Substitutions in a minibinder against high-potential iron-sulfur protein

The target is high-potential iron-sulfur protein from Pseudomonadota.

Target sequence: MTDKISSRRFFLRLSAVSLLAPVLGRLSMAQEALSENDATASALGYKADASTVDDPGYKDGSTCLNCLQFKAGADNSGSCGLFPGKDVSAAGWCRAWVKKS

Starting binder sequence: GPFHFFFLFLFNLYLQAQLAAIKAEIKEIKKSIKTIKKVIKRYKRHAKKTKDKEQKKDLKKTIKYLKKAIKKLKKKLKKLKKEAKMIEEMIAAA

This is the structural model for those sequences.
Amino acid sequence: MTDKISSRRFFLRLSAVSLLAPVLGRLSMAQEALSENDATASALGYKADASTVDDPGYKDGSTCLNCLQFKAGADNSGSCGLFPGKDVSAAGWCRAWVKKS
Amino acid sequence: GPFHFFFLFLFNLYLQAQLAAIKAEIKEIKKSIKTIKKVIKRYKRHAKKTKDKEQKKDLKKTIKYLKKAIKKLKKKLKKLKKEAKMIEEMIAAA
């Protein structure tokens, strides 16, 4: 009973999503924020909010803002040498964190 | 019949799209590995030059994590290359 209804709605949703996805992706290519699901971000345990980190290597107060790799940008974001072409959250953190001088 | 050929044509188009997406991901992961290797080299040089013993220890620890990230990315790359080869063989058989 439930499988029949799910299949019909699933097909309709797939059609609508696939028509819009390529256009939206192209319009947002500049200054895209780093996703926590990105393969490299996931491999380094990146979190956009350091307070959500559950990692034994985490040190209190460590964020991208005070990391050696971070260069400040606009509005609580910036660039990181490990993630070229992406904006990282200044409040974020990853396993590659090293204290800025 | 003609329905059979039309279905195979549409399935082939689907396979081509999946292959393109996988190849794009492979390219991005290769770029990421290259970038991490550059950072490792920079951190190794910094660790040799620094007179701050604590920073040297942190840099060596971080290099270890960067190497582990490369291993994870290489495993993902190997899986993606196998998937791409499988799809290429399916396209060639059609």

All structures here, and all verdicts on whether a substitution strengthens, weakens or maintains binding, come from computation rather than measurement.

1. K61R, in helix 2 of the binder, is predicted to be neutral. The lysine only grazes target G57, and the arginine lies near target K59, another positive charge. Any repulsion between them appears too weak to matter. The starting sequence remains the working design, the best so far and the one from which the next mutant is made.

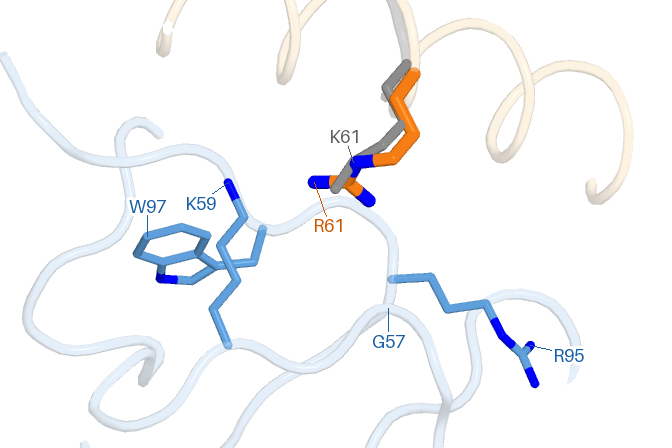
K61R, with the old side chain in gray, the new one in orange, and target G57, K59, R95 and W97 in blue. Dashes in these pictures mark polar contacts in a single prediction; some don't hold up in repeat predictions, and the text doesn't count them.

2. The helix 2 substitution K76R is predicted to be tolerated. The lysine rests against target A39, whereas the arginine finds no lasting contact, which suggests that this packing contributes little. The working design keeps K76.

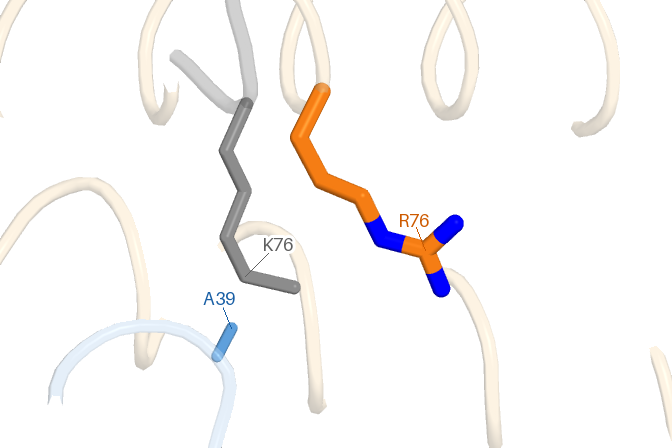
K76R, shown with target A39.

3. For A69M, also in helix 2, the predicted effect is deleterious. The alanine sits against target A43 and L44, and methionine reaches T40 as well. However, the binder shifts. Its Y65 gains a hydrogen bond to the backbone of target A43, while its S32, L66 and L73 lose their packing against target T40, L82 and A39, respectively. The long side chain probably displaces its neighbors, and it is not adopted.

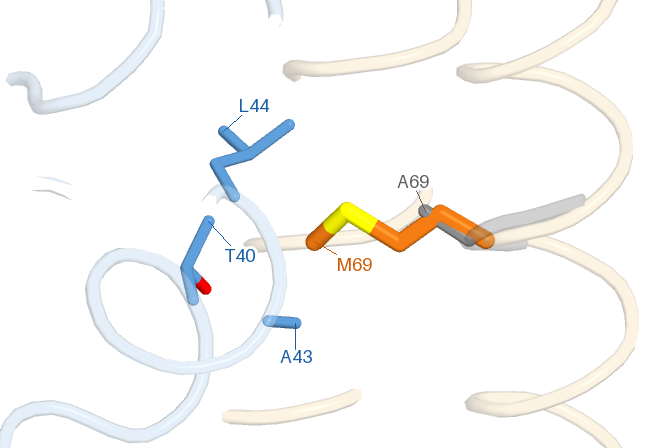
A69M with target T40, A43 and L44, the old binder laid onto the new pose.

4. T35L, in helix 1, is predicted to be damaging. Threonine fits against target L82 and P84, but leucine only brushes L82. The binder moves, and its L66 also loses contact with target L82. Leucine suits a nonpolar patch chemically, so the likely difficulty is its length or shape. T35 stays.

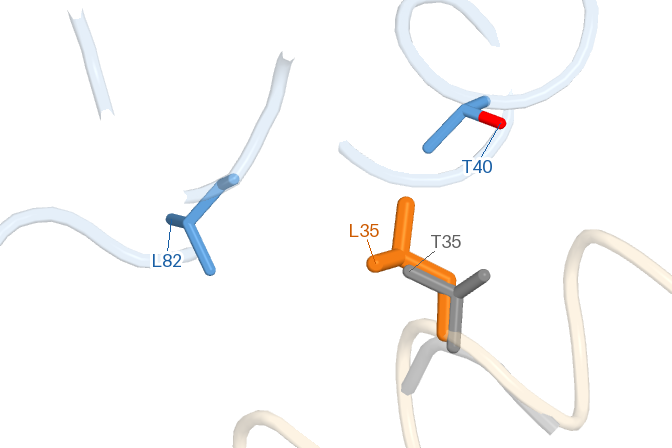
T35L with target T40 and L82, the old binder superimposed on the new pose.

5. Mutant K61I is predicted to be neutral. The lysine's faint contact with target G57 disappears, and isoleucine forms no stable replacement. In this working design, the positive charge at this helix 2 position seems dispensable. The substitution is not carried forward.

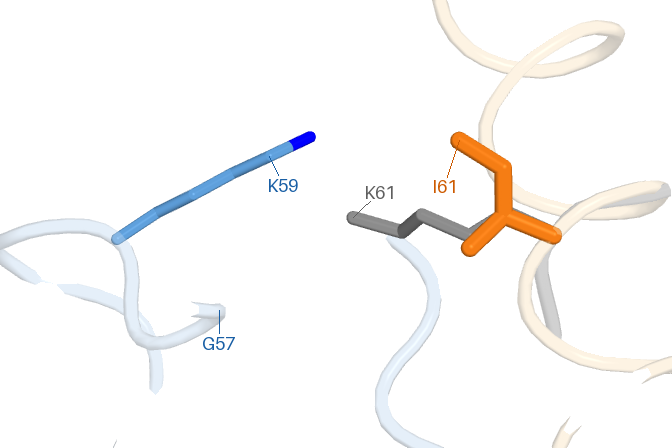
K61I, shown with target G57 and K59.

6. S32L, in helix 1, is predicted to be strongly deleterious. Serine both touches target T40 and forms a hydrogen bond with it. Leucine still touches T40 but has no hydroxyl for the bond. The binder is repositioned, so that its L66 leaves target L82 and its A69 leaves target A43 and L44. The lost bond and the added bulk may both contribute, and this mutant cannot separate them. S32 is retained.

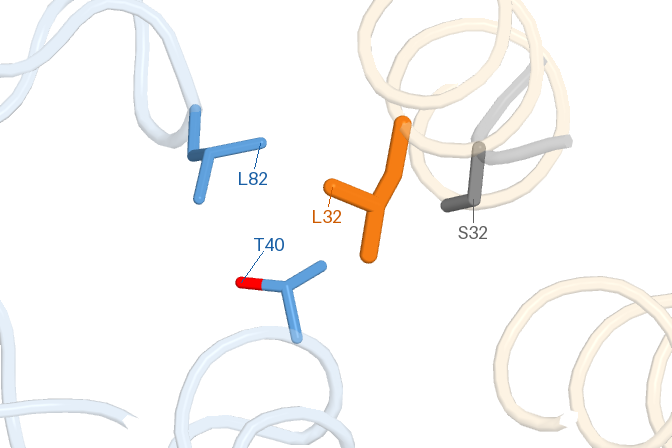
S32L, shown with target T40 and L82.

7. The prediction for T35V is that it is tolerated. Valine has nearly the shape of threonine and preserves the packing against target L82 and P84. Set beside T35L, this suggests that the site needs a compact side chain and can do without the hydroxyl. The working design is unchanged.

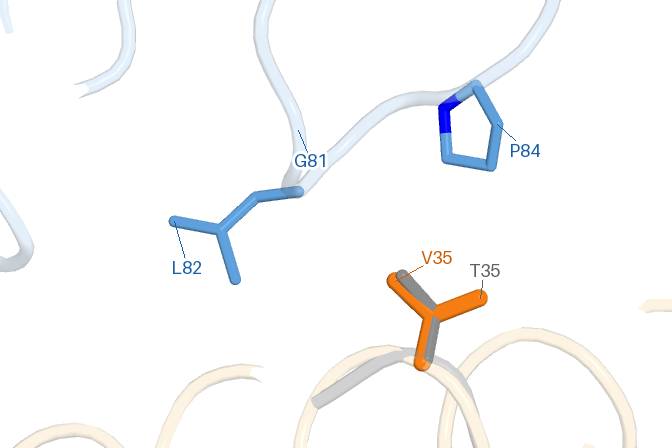
T35V, shown with target G81, L82 and P84.

8. V39N, in helix 1, is predicted to be neutral. Valine lies against target L82. Asparagine keeps that contact and adds hydrogen bonds to target Q69 and the backbone of G81. Polar groups must give up bonds to water when they enter an interface, which may explain why the new bonds bring no net gain. V39 remains.

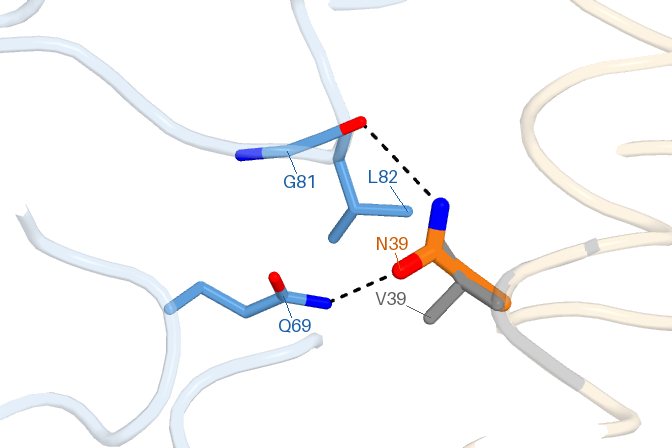
V39N, shown with target Q69, G81 and L82.

9. In helix 2, Y65N is predicted to be beneficial. Tyrosine leans on target R95, and asparagine maintains the contact while also hydrogen bonding to the backbone of that residue. Nearby, binder T62 gains a hydrogen bond to the backbone of target W97. A short amide in place of the large ring plausibly lets the helix settle against this target loop. The Y65N mutant becomes the working design.

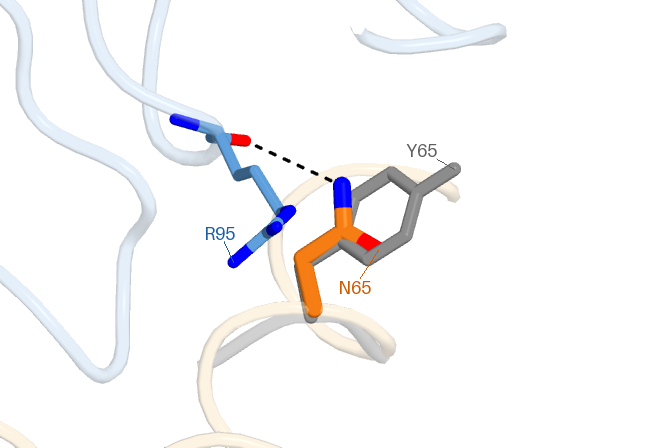
Y65N, shown with target R95.

10. T62V, in helix 2 of the new working design, is predicted to be tolerated. Valine contacts target A96 and V98 as threonine does, but cannot make the hydrogen bond to the backbone of target W97. The bond from binder R42 to target Q69 is also lost. Neither bond appears essential, and the working design keeps its threonine.

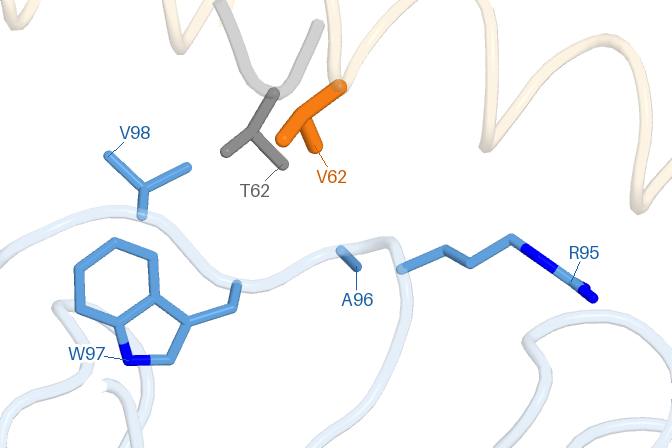
T62V, shown with target R95, A96, W97 and V98.

11. A damaging effect is predicted for L66G in helix 2. The leucine nestles among target L44, L82 and A96, which are far apart in sequence but form one nonpolar patch. Glycine has no side chain and makes no lasting contact there. The loss of hydrophobic burial is the likely cause, and glycine's poor helix-forming tendency may add to it. L66 is kept.

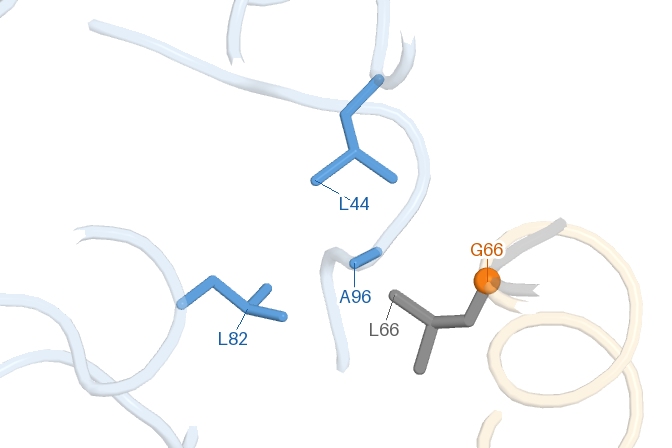
L66G, shown with target L44, L82 and A96.

12. A69D is predicted to be neutral. The alanine's contacts with target A43 and L44 give way to packing and a salt bridge between the aspartate and target R95. As the binder shifts, its S32 gains a hydrogen bond to the backbone of target T40 and its I36 meets target L44. In exchange, binder T35 leaves target P84, and binder T62 and N65 lose their bonds to the target backbone. The gains and losses seem to cancel, and A69 stays.

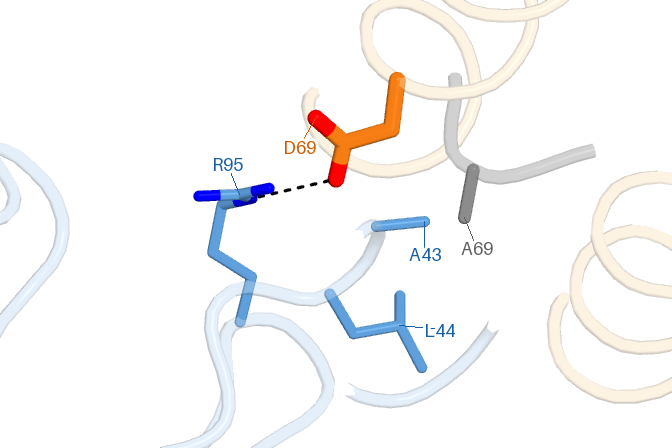
A69D, shown with target A43, L44 and R95.

13. F11L, early in helix 1, is predicted to be tolerated. Neither phenylalanine nor leucine engages the target consistently, so exchanging one hydrophobic side chain for the other has no evident way to affect the interface. The substitution is not kept.

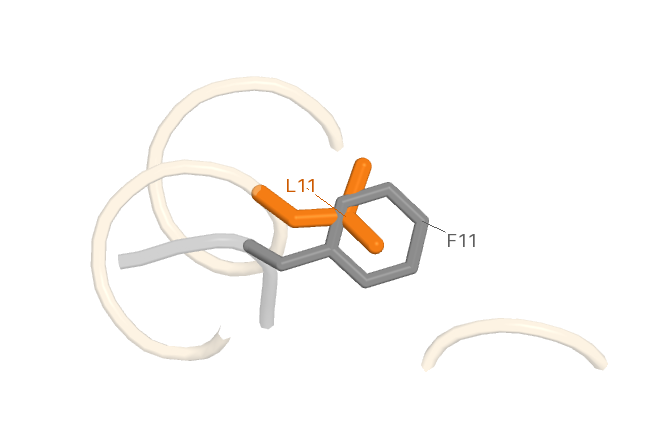
F11L, with no target residue close enough to be drawn.

14. For V39W the prediction is neutral. Where valine touches only target L82, tryptophan spreads over Q69, G81 and L82 and hydrogen bonds to the G81 backbone. Binder R42 meanwhile loses its bond to target Q69. Together with V39N, this points to a roomy position at which extra contacts bring little reward. The working design retains valine.

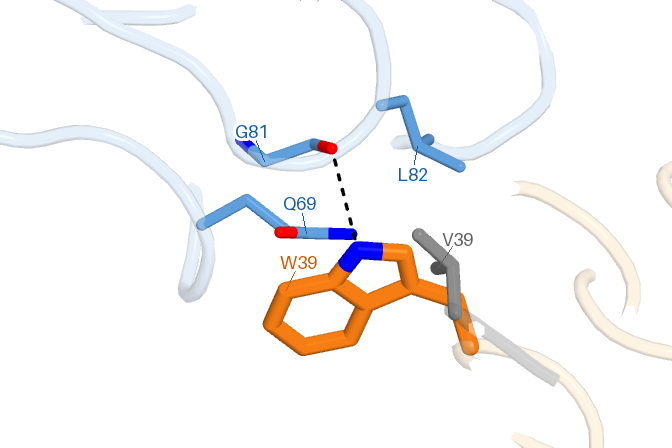
V39W, shown with target Q69, G81 and L82.

15. Mutant K76H is predicted to be tolerated. Histidine only skims target A39, against which the lysine rests, and the bond between binder R42 and target Q69 again disappears. As with K76R, weakening the contact at this end of the interface seems to cost little. The working design stays as it is.

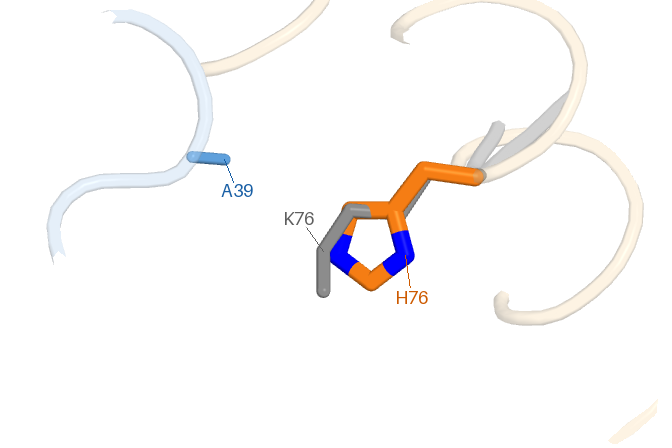
K76H, shown with target A39.

16. T62A is predicted to be advantageous. Alanine keeps the contact with target A96 but gives up threonine's packing against target V98 and its hydrogen bond to the W97 backbone. Elsewhere on helix 2, binder Q55 now lies against target K99 and binder K61 against target G57. Since valine also removes the hydroxyl without any benefit, the gain probably comes from smaller size, which may let the helix approach more closely. T62A joins Y65N in the working design.

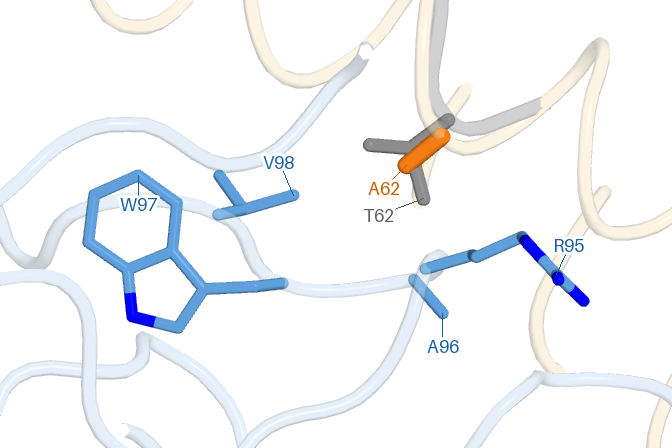
T62A, shown with target R95, A96, W97 and V98.

17. Q18V, in helix 1, is predicted to be neutral. The glutamine has no persistent contact with the target, and neither does the valine, so the change from polar to nonpolar apparently goes unnoticed at the interface. Q18 remains.

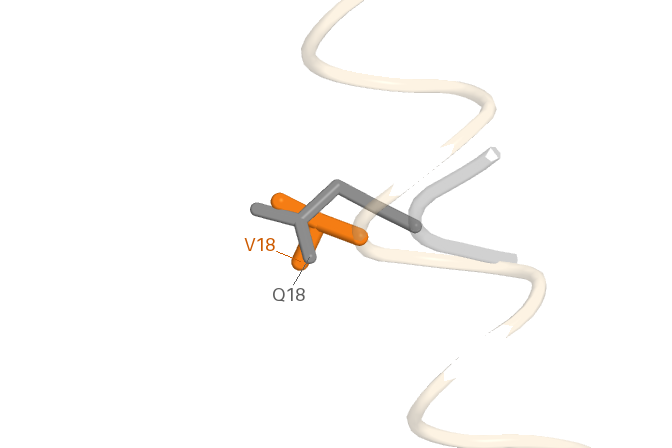
Q18V, with no target residue near enough to be drawn.

18. The helix 2 substitution L59Y is predicted to be tolerated. Leucine contacts target V98, and tyrosine extends to target L68 as well. Binder S32 and L73 also gain packing against target T40. Against this, binder H46 loses its contact with target L68, and target K99 loses both its salt bridge with binder D52 and its packing with binder Q55. The larger ring seems merely to redistribute contacts, and it is not adopted.

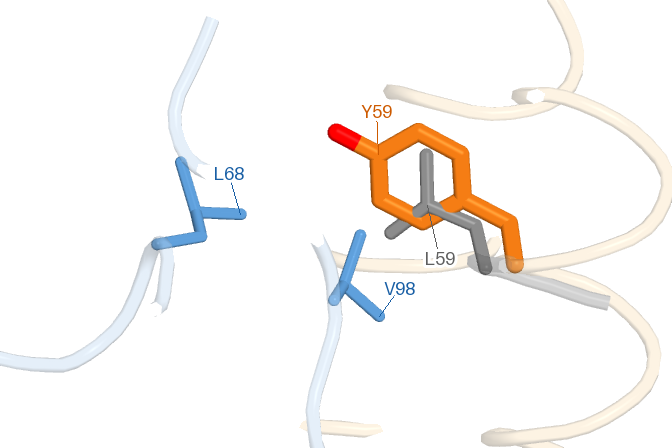
L59Y, shown with target L68 and V98.

The best design overall carries Y65N and T62A. Together they are predicted to be strongly beneficial relative to the starting sequence, and the resulting interface is modelled with confidence.

Final binder sequence: GPFHFFFLFLFNLYLQAQLAAIKAEIKEIKKSIKTIKKVIKRYKRHAKKTKDKEQKKDLKKAIKNLKKAIKKLKKKLKKLKKEAKMIEEMIAAA

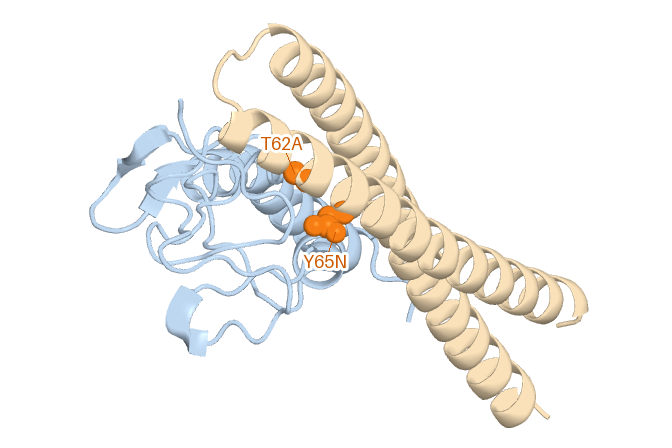
The whole final complex, with the target in pale blue, the binder in pale orange, and the side chains changed by T62A and Y65N as orange spheres.

Against this target, the predictions favor a hydrophobic center surrounded by compact side chains. Binder L66 provides the center, covering target L44, L82 and A96. On helix 1, they favor a small hydrogen-bonding serine at position 32, facing target T40, and threonine or valine at position 35, facing target L82 and P84. On helix 2, they favor alanine at position 62, against target A96, and asparagine at position 65, where it can bond to the backbone of target R95. Alanine suits position 69 beside target A43 and L44, although aspartate is tolerated in a shifted arrangement that pairs it with target R95.

Polar contacts complete the final model. Binder Y43 hydrogen bonds to target Q69 and the backbone of A96, binder E54 and D58 form salt bridges with target K59, and binder D52 and Q55 engage target K99. None of these binder residues is substituted here, so their individual importance is untested. Binder positions 39, 59, 61 and 76 accept the alternatives tried, as do positions 11 and 18 outside the interface.

The predictions argue against stripping the side chain from binder position 66, placing methionine at 69, or placing leucine at 35 and especially at 32. They also give no reason to enlarge a side chain simply so that it touches more of the target, since contacts gained at one position can be lost at others. What they favor is a side chain that lets the rest of both helices stay seated on the target.